Target, a UspA domain-containing protein from Chloroflexota: MKRWRGSPVYSNILVPLDVSELAEKALPHAISLAKNESATLHLVHVFTSHPSMMVSTGGLSEDINPAQAADIGRQLEEANIQQAQSYLDRVASRARGDGVKTETALLEGSPHEELAKYAKENGVGAIVICTHGRGGLQRMLIGSVADKLIRSGEVPVMVIPALSYRTEPA

Starting minibinder: SEEEEELEEEFKEMYEEYGIYGFYLELDNGNGIVVFWDKLTSEKILQLLYHYVKSHVSPEKREEAEERIEEFREKIEEEQ

The predicted pose of the binder on its target:
């Protein structure tokens, strides 16, 4: 009988989080898997820097000189980073409350590239993500981070269909 | 079924174009998961699926799910 006795246990599982309710639907599955494998759960958010902070301040045009616009842009970026880190800390606290060793990381760059790099550097055995629709690549994967991660083949990807957890009112 | 045929075609395309295996595991209530991996990680992924079945598949469906995983493992070994 070839029933996996004595085989290596996965040590690391990655959940990409984008501060959305959809991404969080992957967490129960990832936590359960991490418990079963005695694995570390990695909660990772990747943000992209805006090339022009002045353009991103929209609606603040009338009495703002370039130096003021740059300072406002810097303050907004710092606030966004702090908010993202606070979010990761709250989710990690919940996972740790369930008894799972949990790490967080806030990365800057191209999401699929940074997630793949993080996974390789940390020995991640699987990335767990949630998508719309039934189990297929469609709807979430066209032009998405998940699609690029899957096609790269650099790390296994477990896809949780978000629609499987909806219930209709009676 | 149309849905199973669509998944199988997607799995075939992923394998032929990218060398990526895909496996669909049905859970209770018609929910499911899909896992994608390259052949170099197959042993680790099959272990993960086996442990996932123990946690998320009801006892009456576990034997069938484990048999499907084993059959898939055998297919992978034949292709190597």

All structures and effects on binding described here are computed predictions, not measurements.

## Variant 1: positions 3 and 34

Binder Glu3 to Met is paired with Val34 to Ile. Glu3, in helix 1, has no steady target contact, while Val34, in strand 2, forms a backbone hydrogen bond with target Val159.

The pair is predicted to be beneficial and becomes the working design. Met3 also finds no steady partner, and Ile34 keeps the backbone bond, so the contacts do not explain the gain.

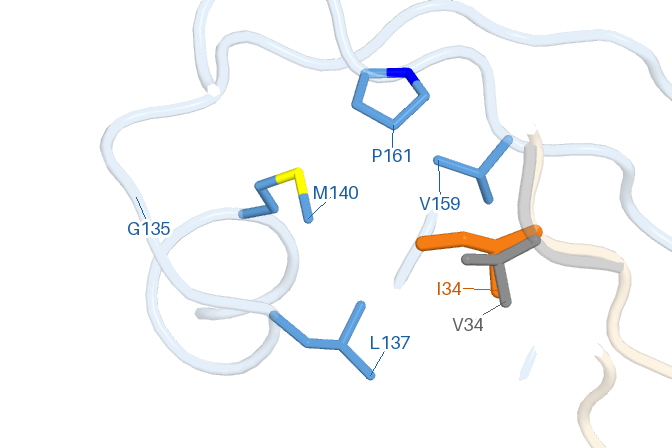
Val34 to Ile near target Leu137 and Val159, with the old side chain gray, the new one orange and target residues blue. The close-ups each come from a single predicted structure, whose polar contacts are dashed; the text goes by what most predictions agree on, which may be fewer bonds.

## Variant 2: positions 34 and 44

The substitutions are Ile34 to Arg and Lys44 to Phe. Ile34 pairs with the backbone of target Val159, and Lys44, in helix 2, rests against target Val9 and Tyr10.

A large loss is predicted, and the working design stands. Arg34 keeps the backbone bond, but the binder shifts and Phe44 lies against target Ser11, Ile13, Glu37 and Gly125. Either a charge beside a nonpolar patch or a rigid ring replacing flexible lysine could be responsible.

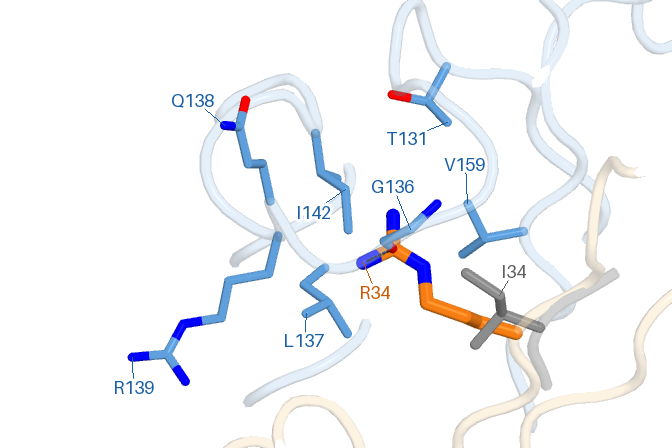
Ile34 to Arg, with target Leu137, Arg139 and Val159.

## Variant 3: positions 33 and 36

Ile33 to Leu and Phe36 to Gln both fall in strand 2. Ile33 touches target Met158 and Ile160. Phe36 sits among target Leu137, Ile150 and Val159 and shares a backbone hydrogen bond with Val157.

The variant is expected to hurt badly and is dropped. No reliable bound structure emerges, so new contacts cannot be assigned. A polar amide probably suits the hydrophobic pocket poorly, though Leu33 may contribute.

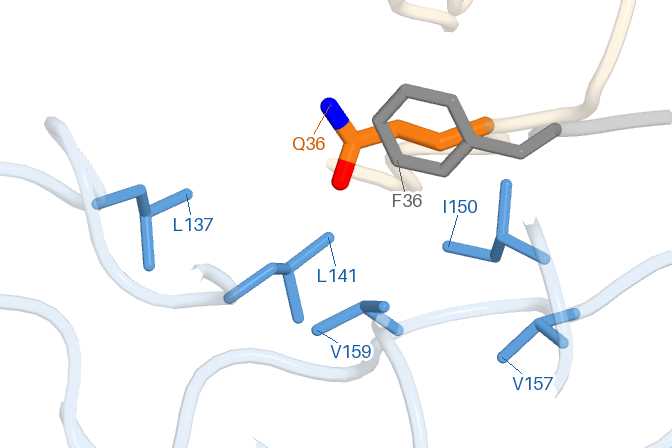
Phe36 to Gln, with target Leu137, Ile150 and Val159.

## Variant 4: positions 36 and 47

Phe36 to Ile alters the same pocket residue, and Gln47 to Trp replaces a helix 2 side chain lying against target Trp4 and Val9.

This pair is predicted to bind more weakly and is set aside. The binder moves, and Ile36 touches target Leu141 and Ile150 but not Leu137 or Val159. Trp47 adds contacts with target Tyr10 and Glu37. Isoleucine may fill the pocket less well than a ring, or the bulky tryptophan may displace the helix.

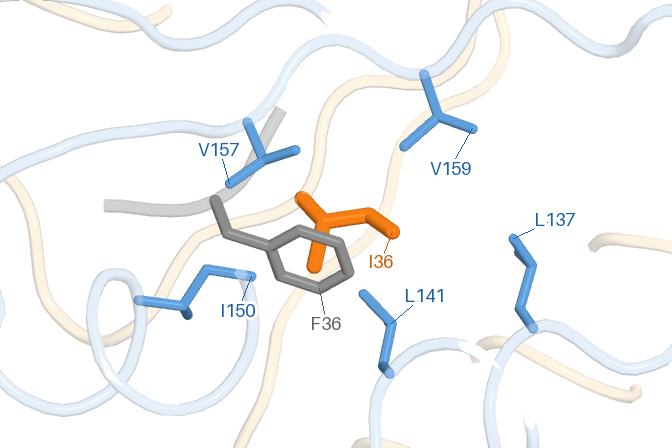
Phe36 to Ile, with target Leu137, Leu141, Ile150 and Val159.

## Variant 5: positions 36 and 56

Phe36 to Tyr adds a hydroxyl to the pocket ring. His56 to Met replaces a helix 2 residue that hydrogen bonds to target Ser32.

The result is a large predicted gain, and this becomes the working design. Tyr36 keeps the ring's contacts and adds a hydrogen bond to the backbone of target Leu137. Met56 lies against target His29 and Ser32, and binder Glu6 gains a salt bridge to target Arg139. Satisfying a backbone polar group while keeping the pocket filled plausibly helps, but the share due to Met56 is unknown.

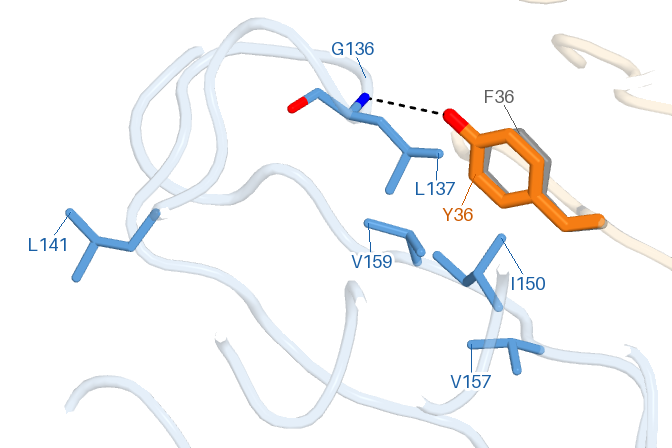
Phe36 to Tyr, with target Leu137, Ile150 and Val159.

## Variant 6: positions 32 and 70

Gly32 to Trp comes with Glu70 to Asp. The backbone of Gly32, in strand 2, hydrogen bonds to target Tyr165. Glu70, in helix 3, has no steady partner.

The change is predicted to be deleterious and is not kept. Trp32 meets target Pro161 but loses the Tyr165 bond, and Asp70 stays free. The binder shifts and its Glu6 salt bridge breaks. A side chain at 32 may block the close approach that glycine allows.

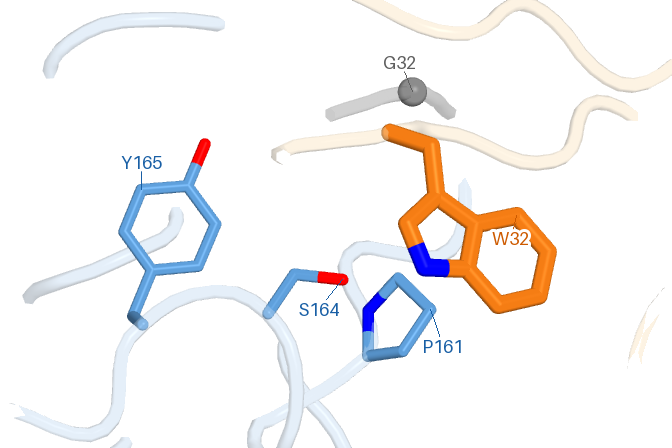
Gly32 to Trp, with target Pro161, Ser164 and Tyr165.

## Variant 7: positions 18 and 52

Here the binder takes Tyr18 to Asn and Tyr52 to Leu. Tyr18, in helix 1, lies against target Arg151 and hydrogen bonds to it. Tyr52, in helix 2, hydrogen bonds to target His29 and touches Leu33 and Met158.

Predicted binding is much weaker, so both tyrosines stay. In a shifted pose, Asn18 still bonds to Arg151, while Leu52 retains only Met158. Leucine's shorter reach and lack of a hydroxyl are a likely cost, as is losing the broad ring at 18.

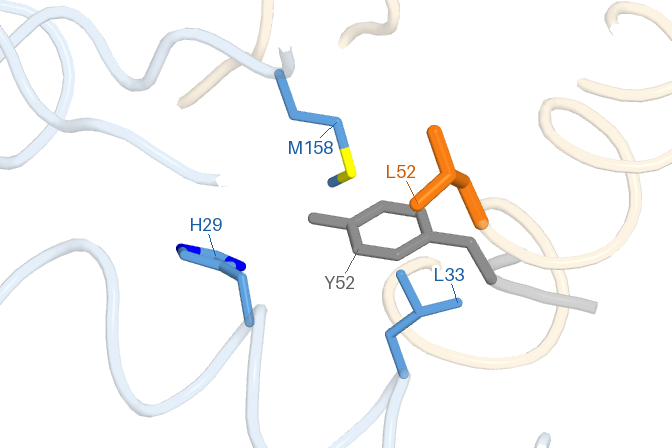
Tyr52 to Leu, with target His29, Leu33 and Met158.

## Variant 8: positions 7 and 32

Leu7 to Gln changes a helix 1 residue that only grazes target Gly136. Gly32 to Met changes the residue whose backbone bonds to target Tyr165.

The pair is expected to hurt and is discarded. Gln7 gains a hydrogen bond to the backbone of Gly136, but Met32 loses the Tyr165 bond and makes only faint contacts. As with tryptophan, there may be too little room at 32.

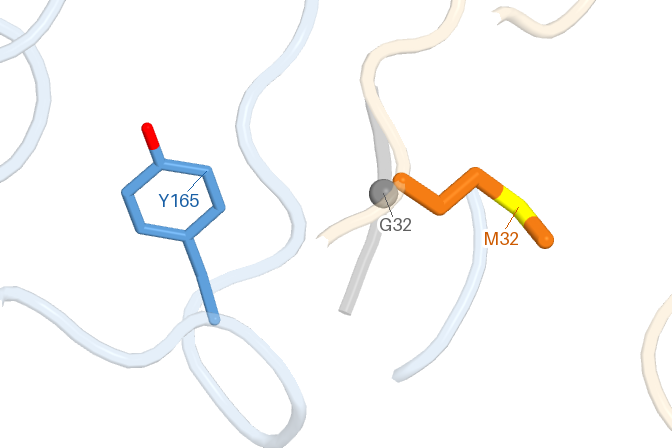
Gly32 to Met, with target Tyr165.

## Variant 9: positions 34 and 47

Ile34 to Val restores the starting residue, alongside Gln47 to His. In the working design, Ile34 touches target Gly135 besides pairing with Val159, and Gln47 rests on target Trp4 and Val9.

A large predicted loss leaves the working design unchanged. Val34 keeps the backbone bond but no longer reaches Gly135. His47 leaves Trp4 and Val9 and just brushes target Tyr10 and Glu37. Reduced packing at either site could explain the result.

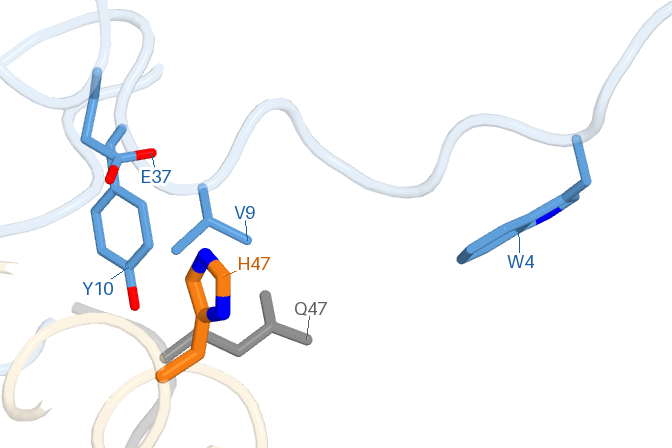
Gln47 to His, with target Trp4, Val9, Tyr10 and Glu37.

## Variant 10: positions 18 and 33

Tyr18 to Val replaces the ring against target Arg151, and Ile33 to Ala shortens the side chain touching target Met158 and Ile160.

This is predicted to be strongly deleterious and is not adopted. Val18 holds Arg151 only through its own backbone, Ala33 loses Ile160, and the binder shifts. Both smaller residues probably leave target surface uncovered.

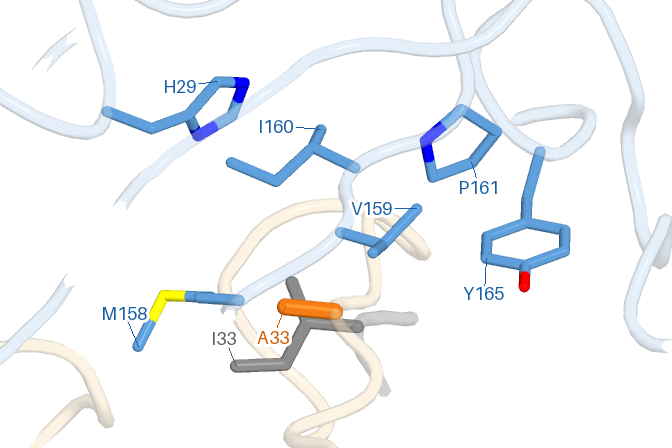
Ile33 to Ala, with target Met158 and Ile160.

## Variant 11: positions 3 and 44

Met3 to Asn accompanies Lys44 to Ile. Met3 now touches target Gly135. Lys44 lies along target Val9 and Tyr10, and its backbone hydrogen bonds to Tyr10.

The variant is expected to bind far more weakly and is dropped. Asn3 has no steady contact, and Ile44 keeps only the packing against Tyr10. Lysine's long, flexible chain may fit here better than isoleucine or phenylalanine, though neither was tried alone.

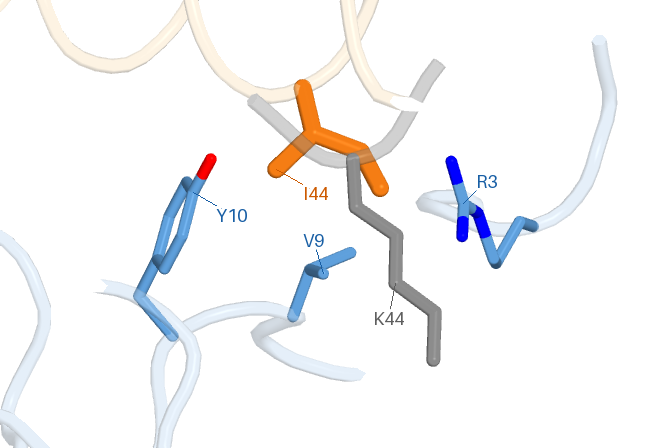
Lys44 to Ile, with target Arg3, Val9 and Tyr10.

## Variant 12: positions 10 and 31

The substitutions are Glu10 to Phe and Asn31 to Ser. Glu10, in helix 1, touches target Gly136 and Leu137 and hydrogen bonds to the backbone of Leu137 and Gln138. Asn31, in strand 2, touches target Tyr165 and bonds to the backbone of Arg166.

The predicted loss is large, and neither is retained. The binder's placement is too uncertain to read contacts from. Phenylalanine cannot accept the hydrogen bonds that glutamate did, and serine may be too short to reach Arg166.

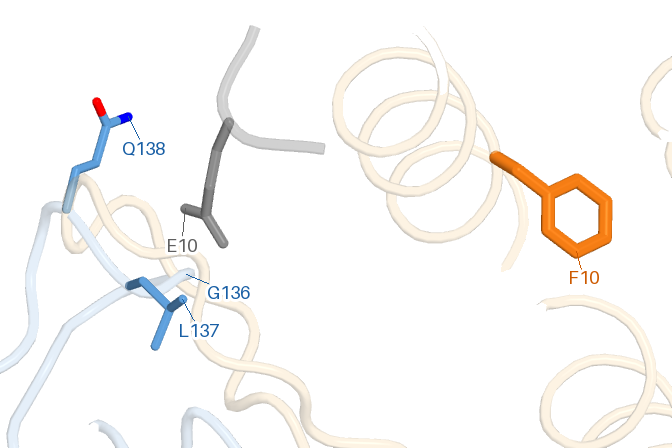
Glu10 to Phe, laid onto the working design's pose, with target Gly136, Leu137 and Gln138.

## Variant 13: positions 41 and 48

Thr41 to Val changes a loop residue against target Pro156. Leu48 to Ile changes a helix 2 residue among target Tyr10, Leu33 and Glu37.

Together they are expected to hurt considerably, and the working design stands. Val41 scarcely reaches Pro156, Ile48 loses Leu33, and binder Glu10 lets go of target Leu137. Although size hardly changes, moving leucine's branch toward the backbone may spoil the fit, or the loop may need threonine's hydroxyl.

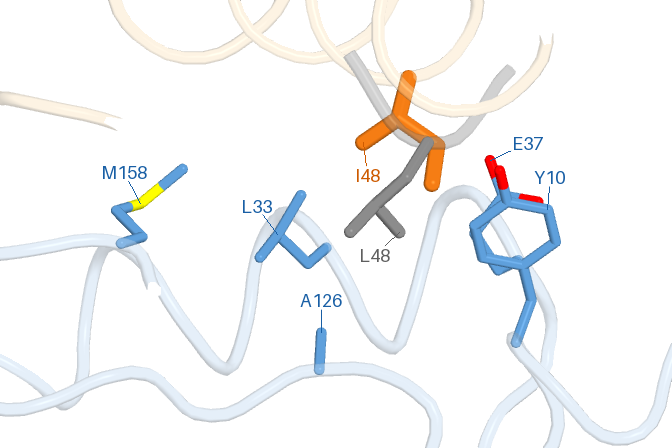
Leu48 to Ile, with target Tyr10, Leu33 and Met158.

## Variant 14: positions 45 and 66

Ile45 to Ala is combined with Glu66 to Tyr. Ile45, in helix 2, touches target Pro156, and its backbone hydrogen bonds to target Tyr10. Glu66, in helix 3, has no steady contact.

The pair is predicted to bind more tightly and becomes the working design. Ala45 keeps only the Pro156 contact, and Tyr66 grazes target Arg5. Binder Leu48 now reaches target Ala126 and Met158, and binder Glu13 bonds to target Gln138. The smaller residue may let helix 2 settle closer, although its effect is not separated from that of Tyr66.

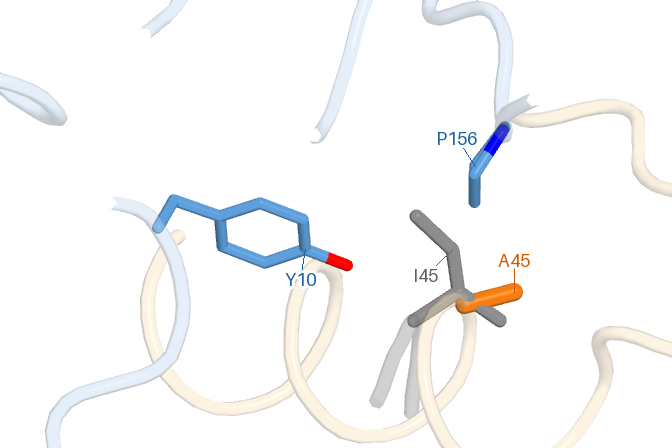
Ile45 to Ala, with target Tyr10 and Pro156.

## Variant 15: positions 6 and 43

Glu6 to Asp shortens a helix 1 residue that now only skims target Gly136. Glu43 to Asn removes a helix 2 charge paired with target Arg3.

The change is predicted to be roughly neutral, and the working design is retained. Neither new residue has a steady contact. The Arg3 salt bridge seems to add little, as is common for exposed ion pairs.

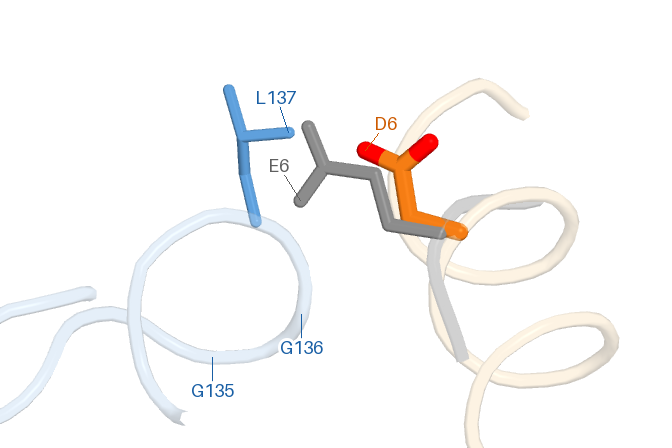
Glu6 to Asp, with target Gly135, Gly136 and Leu137.

## What the target favors

The best design overall is variant 14, carrying Glu3 to Met, Val34 to Ile, Phe36 to Tyr, Ile45 to Ala, His56 to Met and Glu66 to Tyr. It is predicted to bind much more tightly than the start, with a confidently modelled interface.

Final sequence: SEMEEELEEEFKEMYEEYGIYGFYLELDNGNGIIVYWDKLTSEKALQLLYHYVKSMVSPEKREEAYERIEEFREKIEEEQ

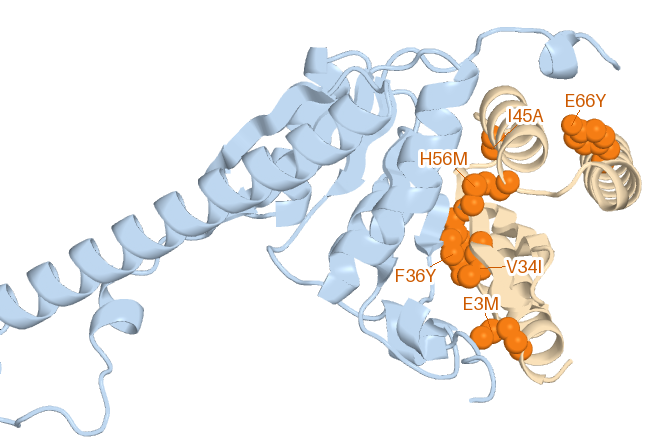
The final complex, with the target pale blue, the binder pale orange and side chains that differ from the start as orange spheres.

Because substitutions came in pairs, single-position preferences are inferences. The predictions favor a binder strand that pairs with the backbone of target Val157 and Val159. Along it, they favor glycine at 32, isoleucine at 33 and 34, and an aromatic ring at 36, preferably tyrosine, in the pocket of target Leu137, Leu141, Ile150 and Val159.

On helix 2, they favor flexible Lys44 by target Tyr10, small Ala45 at target Pro156 and Gln47 against target Trp4. Leu48, Tyr52 and Met56 cover the surface around target His29, Ser32, Leu33 and Met158. At the edges, binder Glu10 and Asn31 hydrogen bond to target backbone, and Tyr18 holds target Arg151.

The predictions argue against bulk at 32, charge at 34, a polar or aliphatic replacement for the ring at 36, rings at 44 or 47, and smaller residues at 18 or 52. Binder positions 6 and 43 appear more tolerant.